# Designing a minibinder for the loops of a pentapeptide repeat protein

The target is a pentapeptide repeat-containing protein from Entotheonella factor, and the sequence used here may be just one domain of it.

Target sequence: MANPEHVALIEQGAEVLTAWRRAHPDIRLDLEKADLKHLALAAIDLSGASLQEADLQNANLAGANLQKAGLRGVQLQGADLSRADLRGAHMVRVNLQAACLQEALLHRVHLHGAYLQAANLQAANLQHAYLQWAYLVDANLEGAQLQGAQLHWANLQKANLSGANLQASHLEGVVLGHTVFQDTNLKAAQGLDTCRHLSASSLDAGTISLSGFLPDHFLQGRP

The binding site stretches across a series of loops. It includes an aromatic patch (His112, Tyr115, Trp133, Tyr135, His152 and Trp153), the polar Gln132 and Asn155, and the charged Lys33, Glu53, Arg72 and Arg93.

The starting binder, 64 residues long: MTEEQIRGFAKLMSDADGLSEKDLKDLEKYLFEQAEKMGGPDKVTPDDLRKLYNKFYQNYIKPR

Folding the sequences together gives this model.
Amino acid sequence: MANPEHVALIEQGAEVLTAWRRAHPDIRLDLEKADLKHLALAAIDLSGASLQEADLQNANLAGANLQKAGLRGVQLQGADLSRADLRGAHMVRVNLQAACLQEALLHRVHLHGAYLQAANLQAANLQHAYLQWAYLVDANLEGAQLQGAQLHWANLQKANLSGANLQASHLEGVVLGHTVFQDTNLKAAQGLDTCRHLSASSLDAGTISLSGFLPDHFLQGRP
Amino acid sequence: MTEEQIRGFAKLMSDADGLSEKDLKDLEKYLFEQAEKMGGPDKVTPDDLRKLYNKFYQNYIKPR
Repeated sequence: MANPEHVALIEQGAEVLTAWRRAHPDIRLDLEKADLKHLALAAIDLSGASLQEADLQNANLAGANLQKAGLRGVQLQGADLSRADLRGAHMVRVNLQAACLQEALLHRVHLHGAYLQAANLQAANLQHAYLQWAYLVDANLEGAQLQGAQLHWANLQKANLSGANLQASHLEGVVLGHTVFQDTNLKAAQGLDTCRHLSASSLDAGTISLSGFLPDHFLQGRP
Repeated sequence: MTEEQIRGFAKLMSDADGLSEKDLKDLEKYLFEQAEKMGGPDKVTPDDLRKLYNKFYQNYIKPR
């Protein structure tokens, strides 16, 4: 359970919290299982905080510092995390359904099994992220940086990958269908021949030009 | 899925969630018991595994 004093500090806003953290640099914020729904937390410094299982649904965390935060199982449905810094955060099983992560810093983040349905990940930095088994159905990944990302068995049905960079990513067992590949860089992506096509996807000439060799199974994209 | 794929999934998610070796063994047992109820491992889809893991976590890990 969260420390009630820490919850009260959060509710007073970023400026109060910053001052408190400067006075108590050795104290880790304990917000585990806290109810933080709908809070206005833009640009707040929650770096290193313990937030496991907290409820942040519909919170405004735009530009927040969440580096190294413990976020396992956090509820972030509908939250605004645009331009948030999540580097080093532990986000296993996080619920980000319909969250905004536009331009978020997510490289090397642990997103195993995360719920990202309908999330906005436009231009997010997901380089080398751990996205194995993630649910990315209907996600907007336009312009996202996914170089080296581990997407084994992720579900990308209806995802928009227009302009995304998946160079050298790991796509074994990825589920596709109505997935948009427009100007998408798949150069050196691994496992394309093992993708599961539940329905046809879009694949344009720009993607073929950017990607080099693509296996026939992937190009045909049939169930 | 194959038995090897189910064990690989269990190990990956267990490591990512910081589960103990006992919890990993319990998870593997749970997944194979559920696979048998579904007609064997070859009847289990990746989506099934994800759902089963979340149910295992909610029922056996989270309450502690």

This binder meets the target mainly through helices 1 and 3. Each candidate is made from the reference, meaning the best design so far, and compared with it. Every effect on binding described here comes from a calculation on modelled structures rather than from an experiment.

## Helix 1 against Arg93 and His112

The first candidate changes the binder's Asp17 to Leu and is predicted to bind worse. Asp17 packs against the target's Arg93 and forms a salt bridge with it. Leucine has no charge to offer the arginine, a likely reason for the loss, although its placement is too uncertain to describe new contacts.

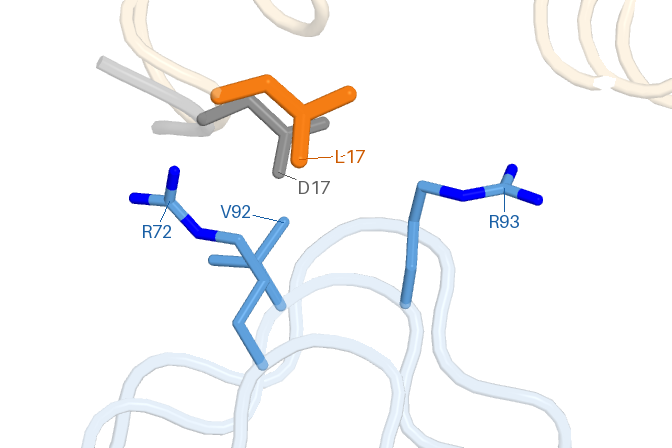
Asp17 to Leu near the target's Arg72, Val92 and Arg93, with the old side chain in gray, the new one in orange and target residues in blue. Here and below, any dashes link polar atoms that lie close in one sampled model; the text counts only contacts that most of the models share.

Changing Leu12 to Pro also gives worse predicted binding. The leucine rests on the target's His112 and Gln132, while the proline version has no reliable modelled position. Proline lacks a backbone NH for helical hydrogen bonding, so it may disturb helix 1.

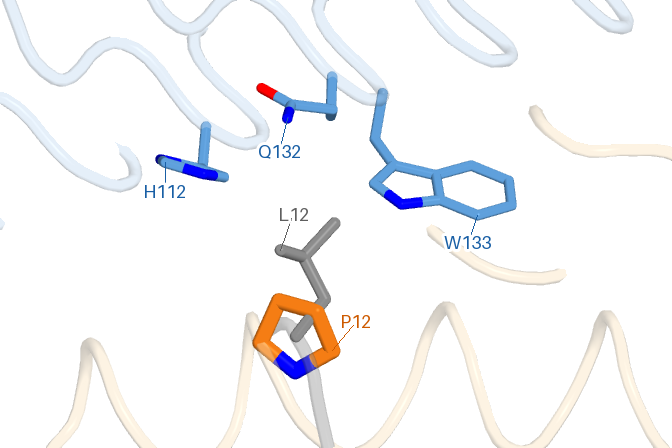
Leu12 to Pro beside the target's His112, Gln132 and Trp133.

## Helix 3 and the C-terminal tail

With Arg50 changed to Phe, the binder is predicted to bind worse. Arg50 lies against the target's Tyr135, and an aromatic ring might seem a natural partner there. But phenylalanine lacks arginine's flexibility, charge and hydrogen-bond donors, and the model is too uncertain to say which matters. The starting design remains the reference.

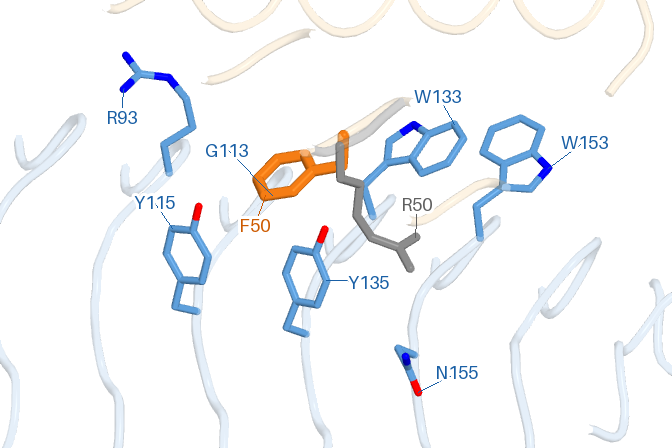
Arg50 to Phe among target residues including Gly113, Tyr115, Trp133 and Tyr135.

The next candidate pairs Lys51 to Asp with Lys62 to Arg, and is predicted to bind far better. Lys51 has no lasting contact with the target, whereas Asp51 hydrogen-bonds to the target's Tyr115, whose hydroxyl suits a carboxylate. Arg62 keeps the lysine's salt bridge to the target's Glu53, though it sits near the like-charged Lys33. The binder's unchanged Asp47 also gains a hydrogen bond to the target's Asn155. The new bonds plausibly help, but the credit belongs to the pair of changes, and both enter the reference.

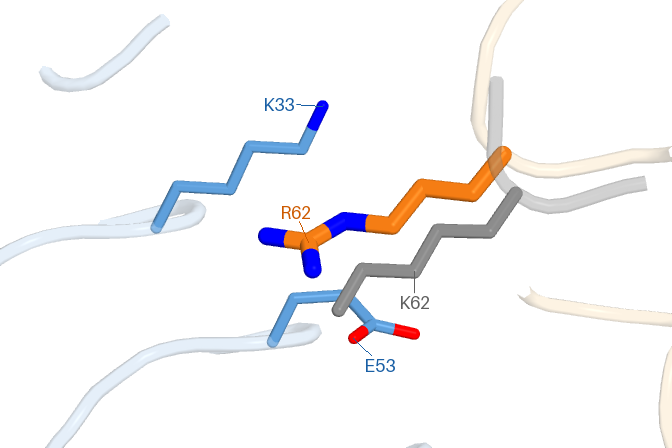
Lys62 to Arg with the target's Lys33 and Glu53.

## The patch around Gln132 and His152

Changing Leu12 to Glu produces a design that is predicted to bind far better. Glutamate preserves the leucine's packing on the target's His112 and Gln132 and adds hydrogen bonds to Gln132, Trp133 and His152. Amide, indole and imidazole groups can all donate hydrogen bonds, so a carboxylate probably satisfies partners that leucine cannot. The reference now carries Glu12, Asp51 and Arg62.

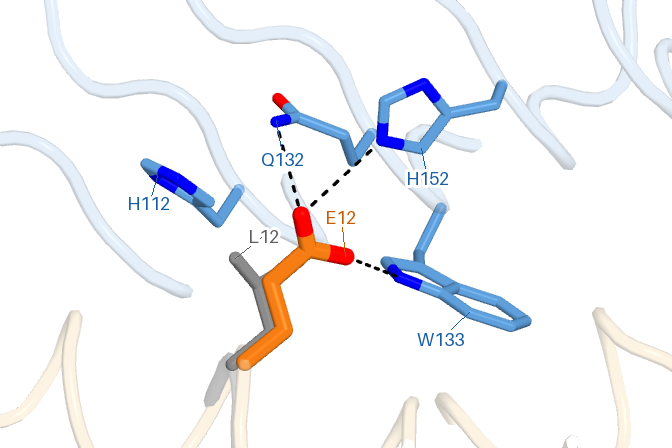
Leu12 to Glu with the target's His112, Gln132, Trp133 and His152.

## Contacts along both helices and the tail

Changing Asp51 to Lys and Arg62 to Lys together makes predicted binding worse. Position 51 loses its hydrogen bond to the target's Tyr115, and the binder's Arg50 loses one to the backbone of the target's Trp133. Lys62 still pairs with the target's Glu53. The earlier pair of changes thus appears useful even with Glu12 present.

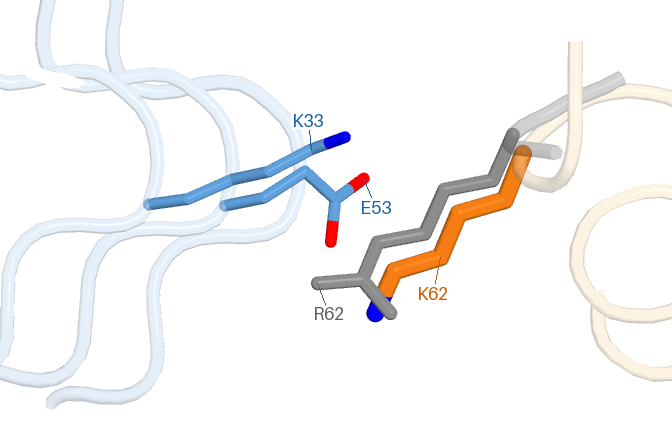
Arg62 to Lys near the target's Lys33 and Glu53.

A candidate combining Glu12 to Leu with Tyr53 to His is predicted to bind far worse. Leucine still packs on the target's His112 and Gln132, but the glutamate's hydrogen bonds vanish. The binder's His53 lies on the target's Arg93, as the tyrosine does. The earlier single change at position 12 suggests that losing glutamate could explain the drop, leaving the histidine's effect unknown.

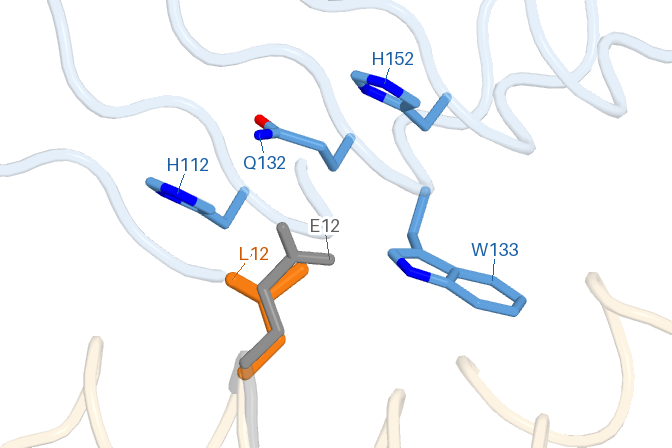
Glu12 to Leu against the target's His112, Gln132, Trp133 and His152.

When Asp47 changes to Thr, predicted binding is far worse. Aspartate packs on the target's Tyr135 and Asn155 and hydrogen-bonds to the latter, while threonine only grazes them. The bond between the binder's Asp51 and the target's Tyr115 disappears too, suggesting that these neighboring contacts along helix 3 support each other.

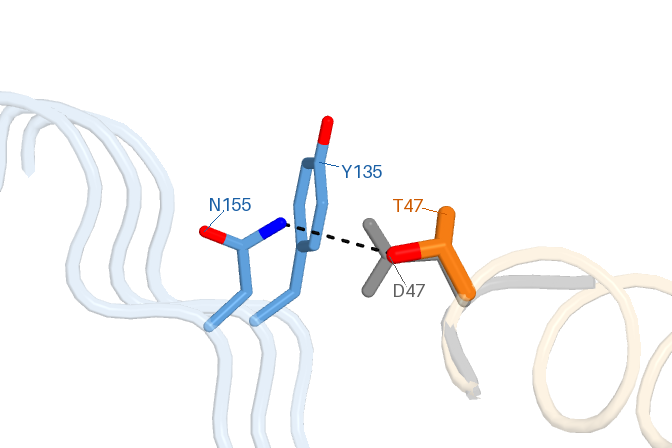
Asp47 to Thr beside the target's Tyr135 and Asn155.

Changing Arg62 to Leu leaves predicted binding about the same, and the reference keeps its arginine. Leucine packs against the target's Glu53, giving up the salt bridge but also removing a positive charge near the target's Lys33. These effects may cancel, or this exposed tail may contribute little. The result hints that Asp51 is the more useful half of the earlier pair.

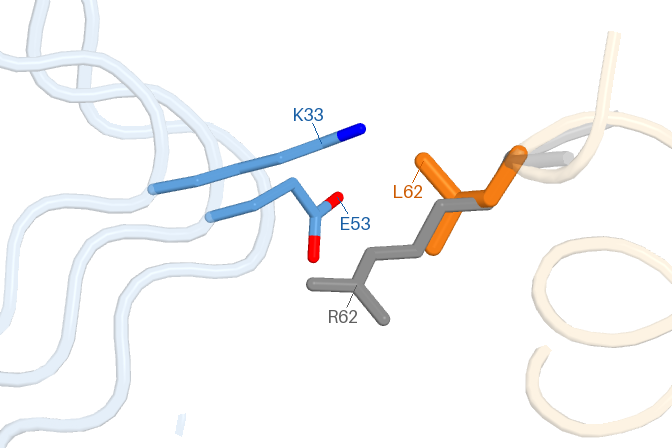
Arg62 to Leu with the target's Lys33 and Glu53.

The conservative change of Asp17 to Glu is predicted to bind worse. In the current reference, Asp17 forms salt bridges with both Arg72 and Arg93 of the target. Glutamate keeps only the link to Arg93. Charge alone seems insufficient here, with the shorter side chain better placed to serve both arginines.

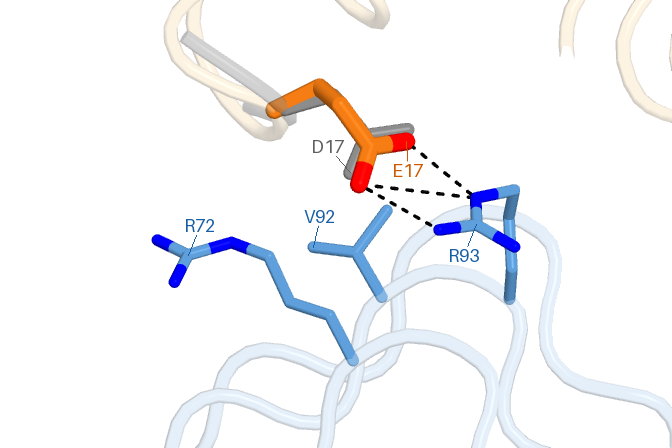
Asp17 to Glu near the target's Arg72, Val92 and Arg93.

## Helix 1 and the N-terminus on the aromatic patch

Glu12 to Gln together with Met13 to Pro yields far worse predicted binding. Both original residues pack on the target's His112, and Glu12 supplies its hydrogen bonds as well. The candidate cannot be placed with confidence. Proline may distort the helix and glutamine removes the charge, but their effects cannot be separated.

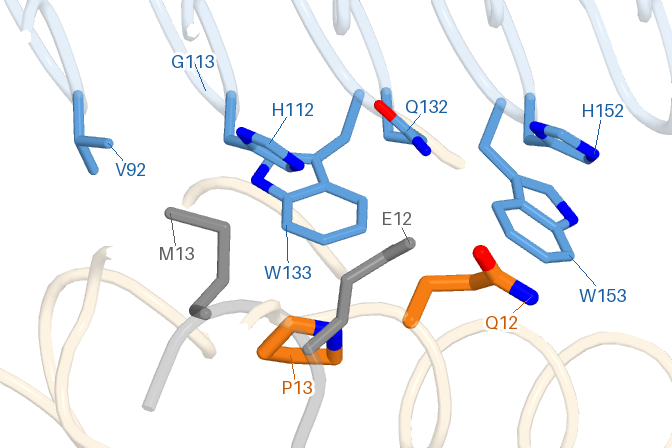
Glu12 to Gln and Met13 to Pro amid target residues including His112, Gln132, Trp133 and His152.

Changing Met1 to Ile gives a candidate that is predicted to bind worse. Methionine lies across the target's Trp133 and Trp153, whereas isoleucine finds no consistent contact. Both are hydrophobic, so methionine's longer, more flexible side chain is probably what lets it reach these rings.

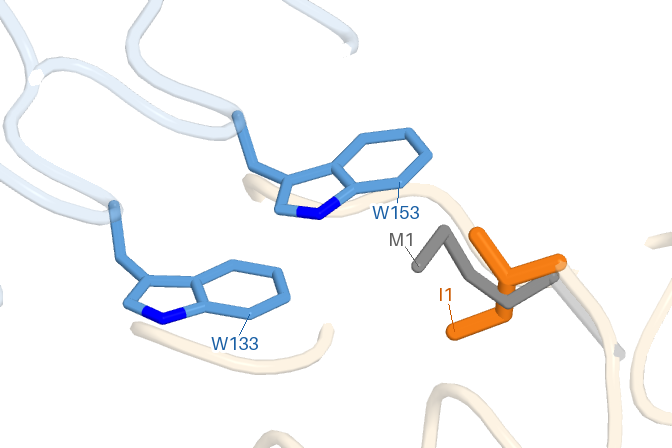
Met1 to Ile beside the target's Trp133 and Trp153.

## Helix 3 near Tyr115 and Asn155

The combination of Asp47 to Glu and Tyr57 to Trp is predicted to bind far worse. Glu47 retains the hydrogen bond to the target's Asn155 and the packing on Tyr135, but no longer packs on Asn155. Trp57 still lies on the target's Arg93, though its hydrogen bond shifts from that residue to the target's Glu53. The binder's Arg50 also loses its bond to the backbone of the target's Trp133. The larger side chains may unsettle helix 3, but neither can be blamed alone.

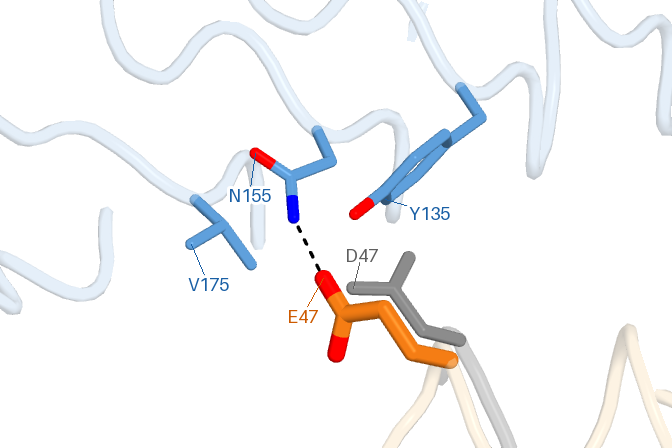
Asp47 to Glu with the target's Tyr135, Asn155 and Val175.

Predicted binding is worse when Asp51 changes to Trp. The large ring merely brushes the target's Tyr115, and the aspartate's hydrogen bond is gone. This single change supports the idea that a small hydrogen-bond acceptor is worth more here than bulk.

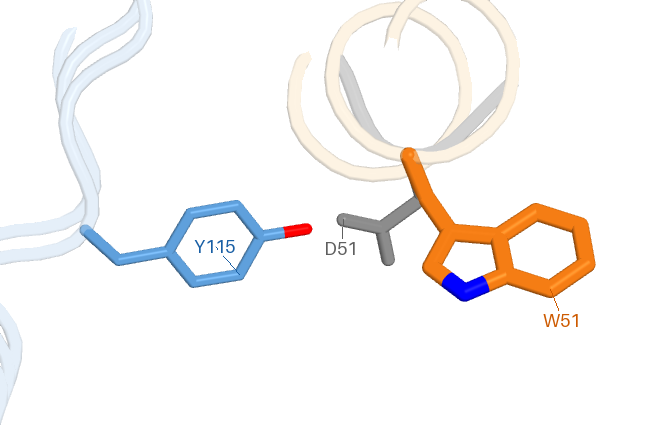
Asp51 to Trp next to the target's Tyr115.

## Packing around His112 and Trp133

A candidate with Glu12 to Ile and Arg62 to Lys is predicted to bind worse. Isoleucine touches the target's Trp133 but loses the glutamate's hydrogen bonds and its packing on His112 and Gln132. Lys62 maintains the salt bridge to the target's Glu53. Position 12 is the likelier cause, given how well position 62 tolerates leucine, though this candidate does not isolate it.

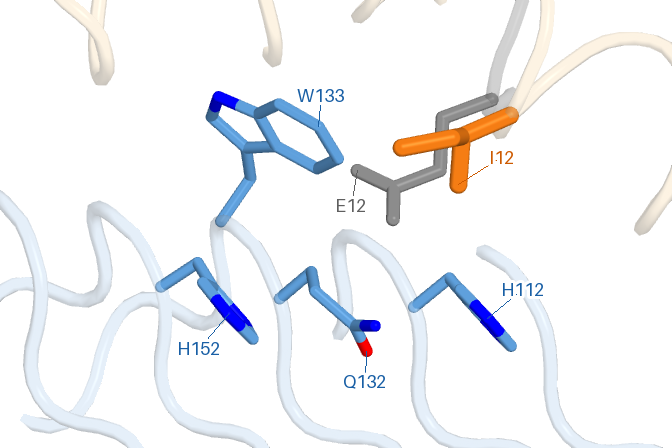
Glu12 to Ile with the target's His112, Gln132, Trp133 and His152.

Changing Met13 to Ala makes the predicted binding far worse. Methionine packs on the target's His112, and alanine is too short to hold any contact. The size of the effect suggests that Met13 fills an important space, perhaps also steadying helix 1.

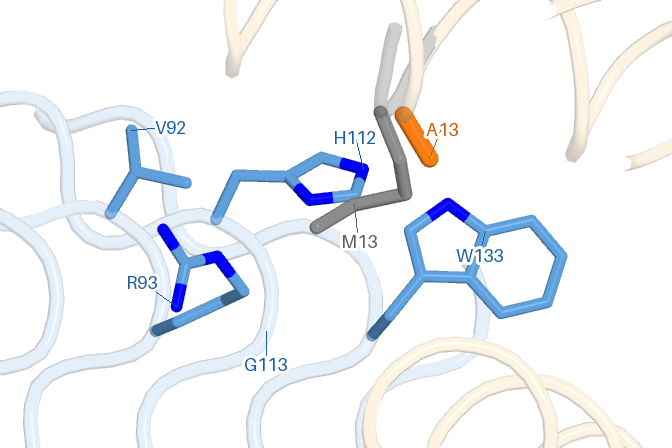
Met13 to Ala near target residues including Val92, Arg93, His112 and Gly113.

With Glu12 to Trp and Asn54 to Trp together, the design is predicted to bind far worse. Glu12's hydrogen-bonding carboxylate is removed, while Asn54 has only slight contact with the target's Arg93 and Tyr115 to lose. The bulky rings may crowd the interface, but the model offers no dependable arrangement to confirm that.

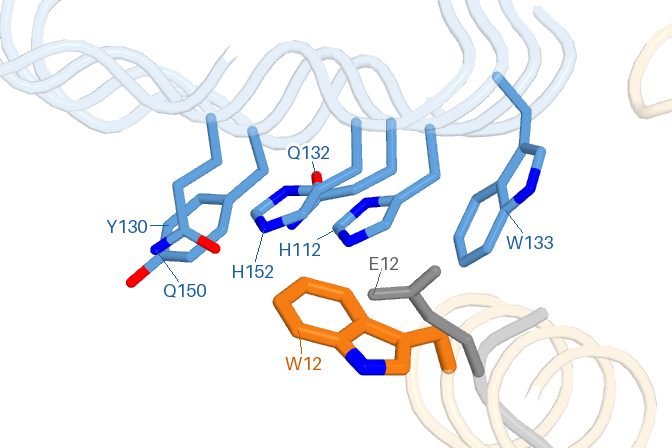
Glu12 to Trp among target residues including His112, Gln132, Trp133 and His152.

Leu49 to Ile combined with Asp51 to Pro is also predicted to bind far worse. Isoleucine keeps the leucine's packing on the target's Trp133, but proline loses the bond to the target's Tyr115 and may bend helix 3. Farther away, the binder's Met1 slips off the target's Trp153, hinting at a wider shift to which either change could contribute.

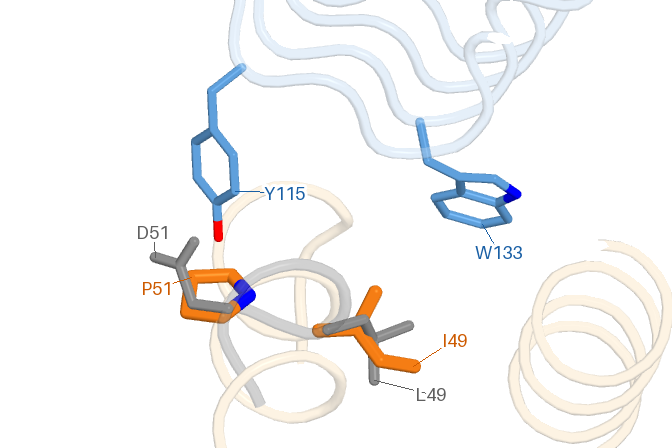
Leu49 to Ile and Asp51 to Pro with the target's Tyr115 and Trp133.

## What this target wants from a binder

The best design carries Leu12 to Glu, Lys51 to Asp and Lys62 to Arg. It is predicted to bind far better than the start, and its interface is modelled with confidence.

Final sequence: MTEEQIRGFAKEMSDADGLSEKDLKDLEKYLFEQAEKMGGPDKVTPDDLRDLYNKFYQNYIRPR

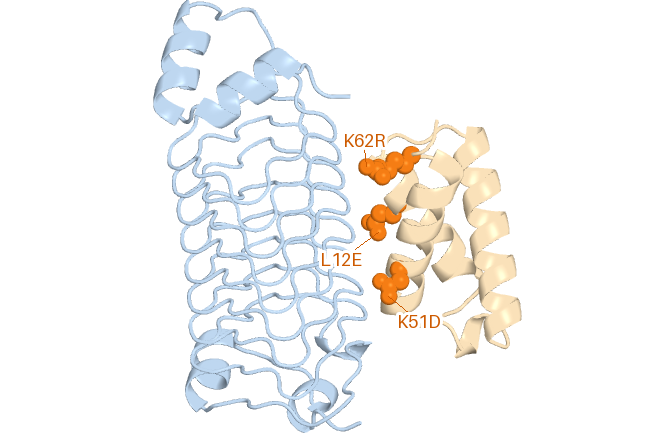
The whole final complex, with the target in pale blue, the binder in pale orange and side chains that differ from the start as orange spheres.

The predictions favor acidic side chains placed precisely against the target's hydrogen-bond donors and arginines. Binder position 12 wants glutamate for the target's Gln132, Trp133 and His152. Aspartate is favored at position 17 for the target's Arg72 and Arg93, at 47 for Asn155, and at 51 for Tyr115.

They also favor long, flexible side chains on the target's aromatic rings: the binder's Met1 on Trp133 and Trp153, Met13 on His112, and Arg50 along Tyr115 and Tyr135. The binder's Phe9 and Leu49 cover the target's Trp133, and its Tyr53 and Tyr57 lie on Arg93, though none of these is tested alone. Position 62 looks tolerant, accepting leucine about as well as arginine.

The models argue against trading those acids for hydrophobic side chains, lengthening Asp17, shortening the methionines or putting proline in the contacting helices. Although the site is rich in aromatic rings, no candidate that introduces a new aromatic side chain improves predicted binding.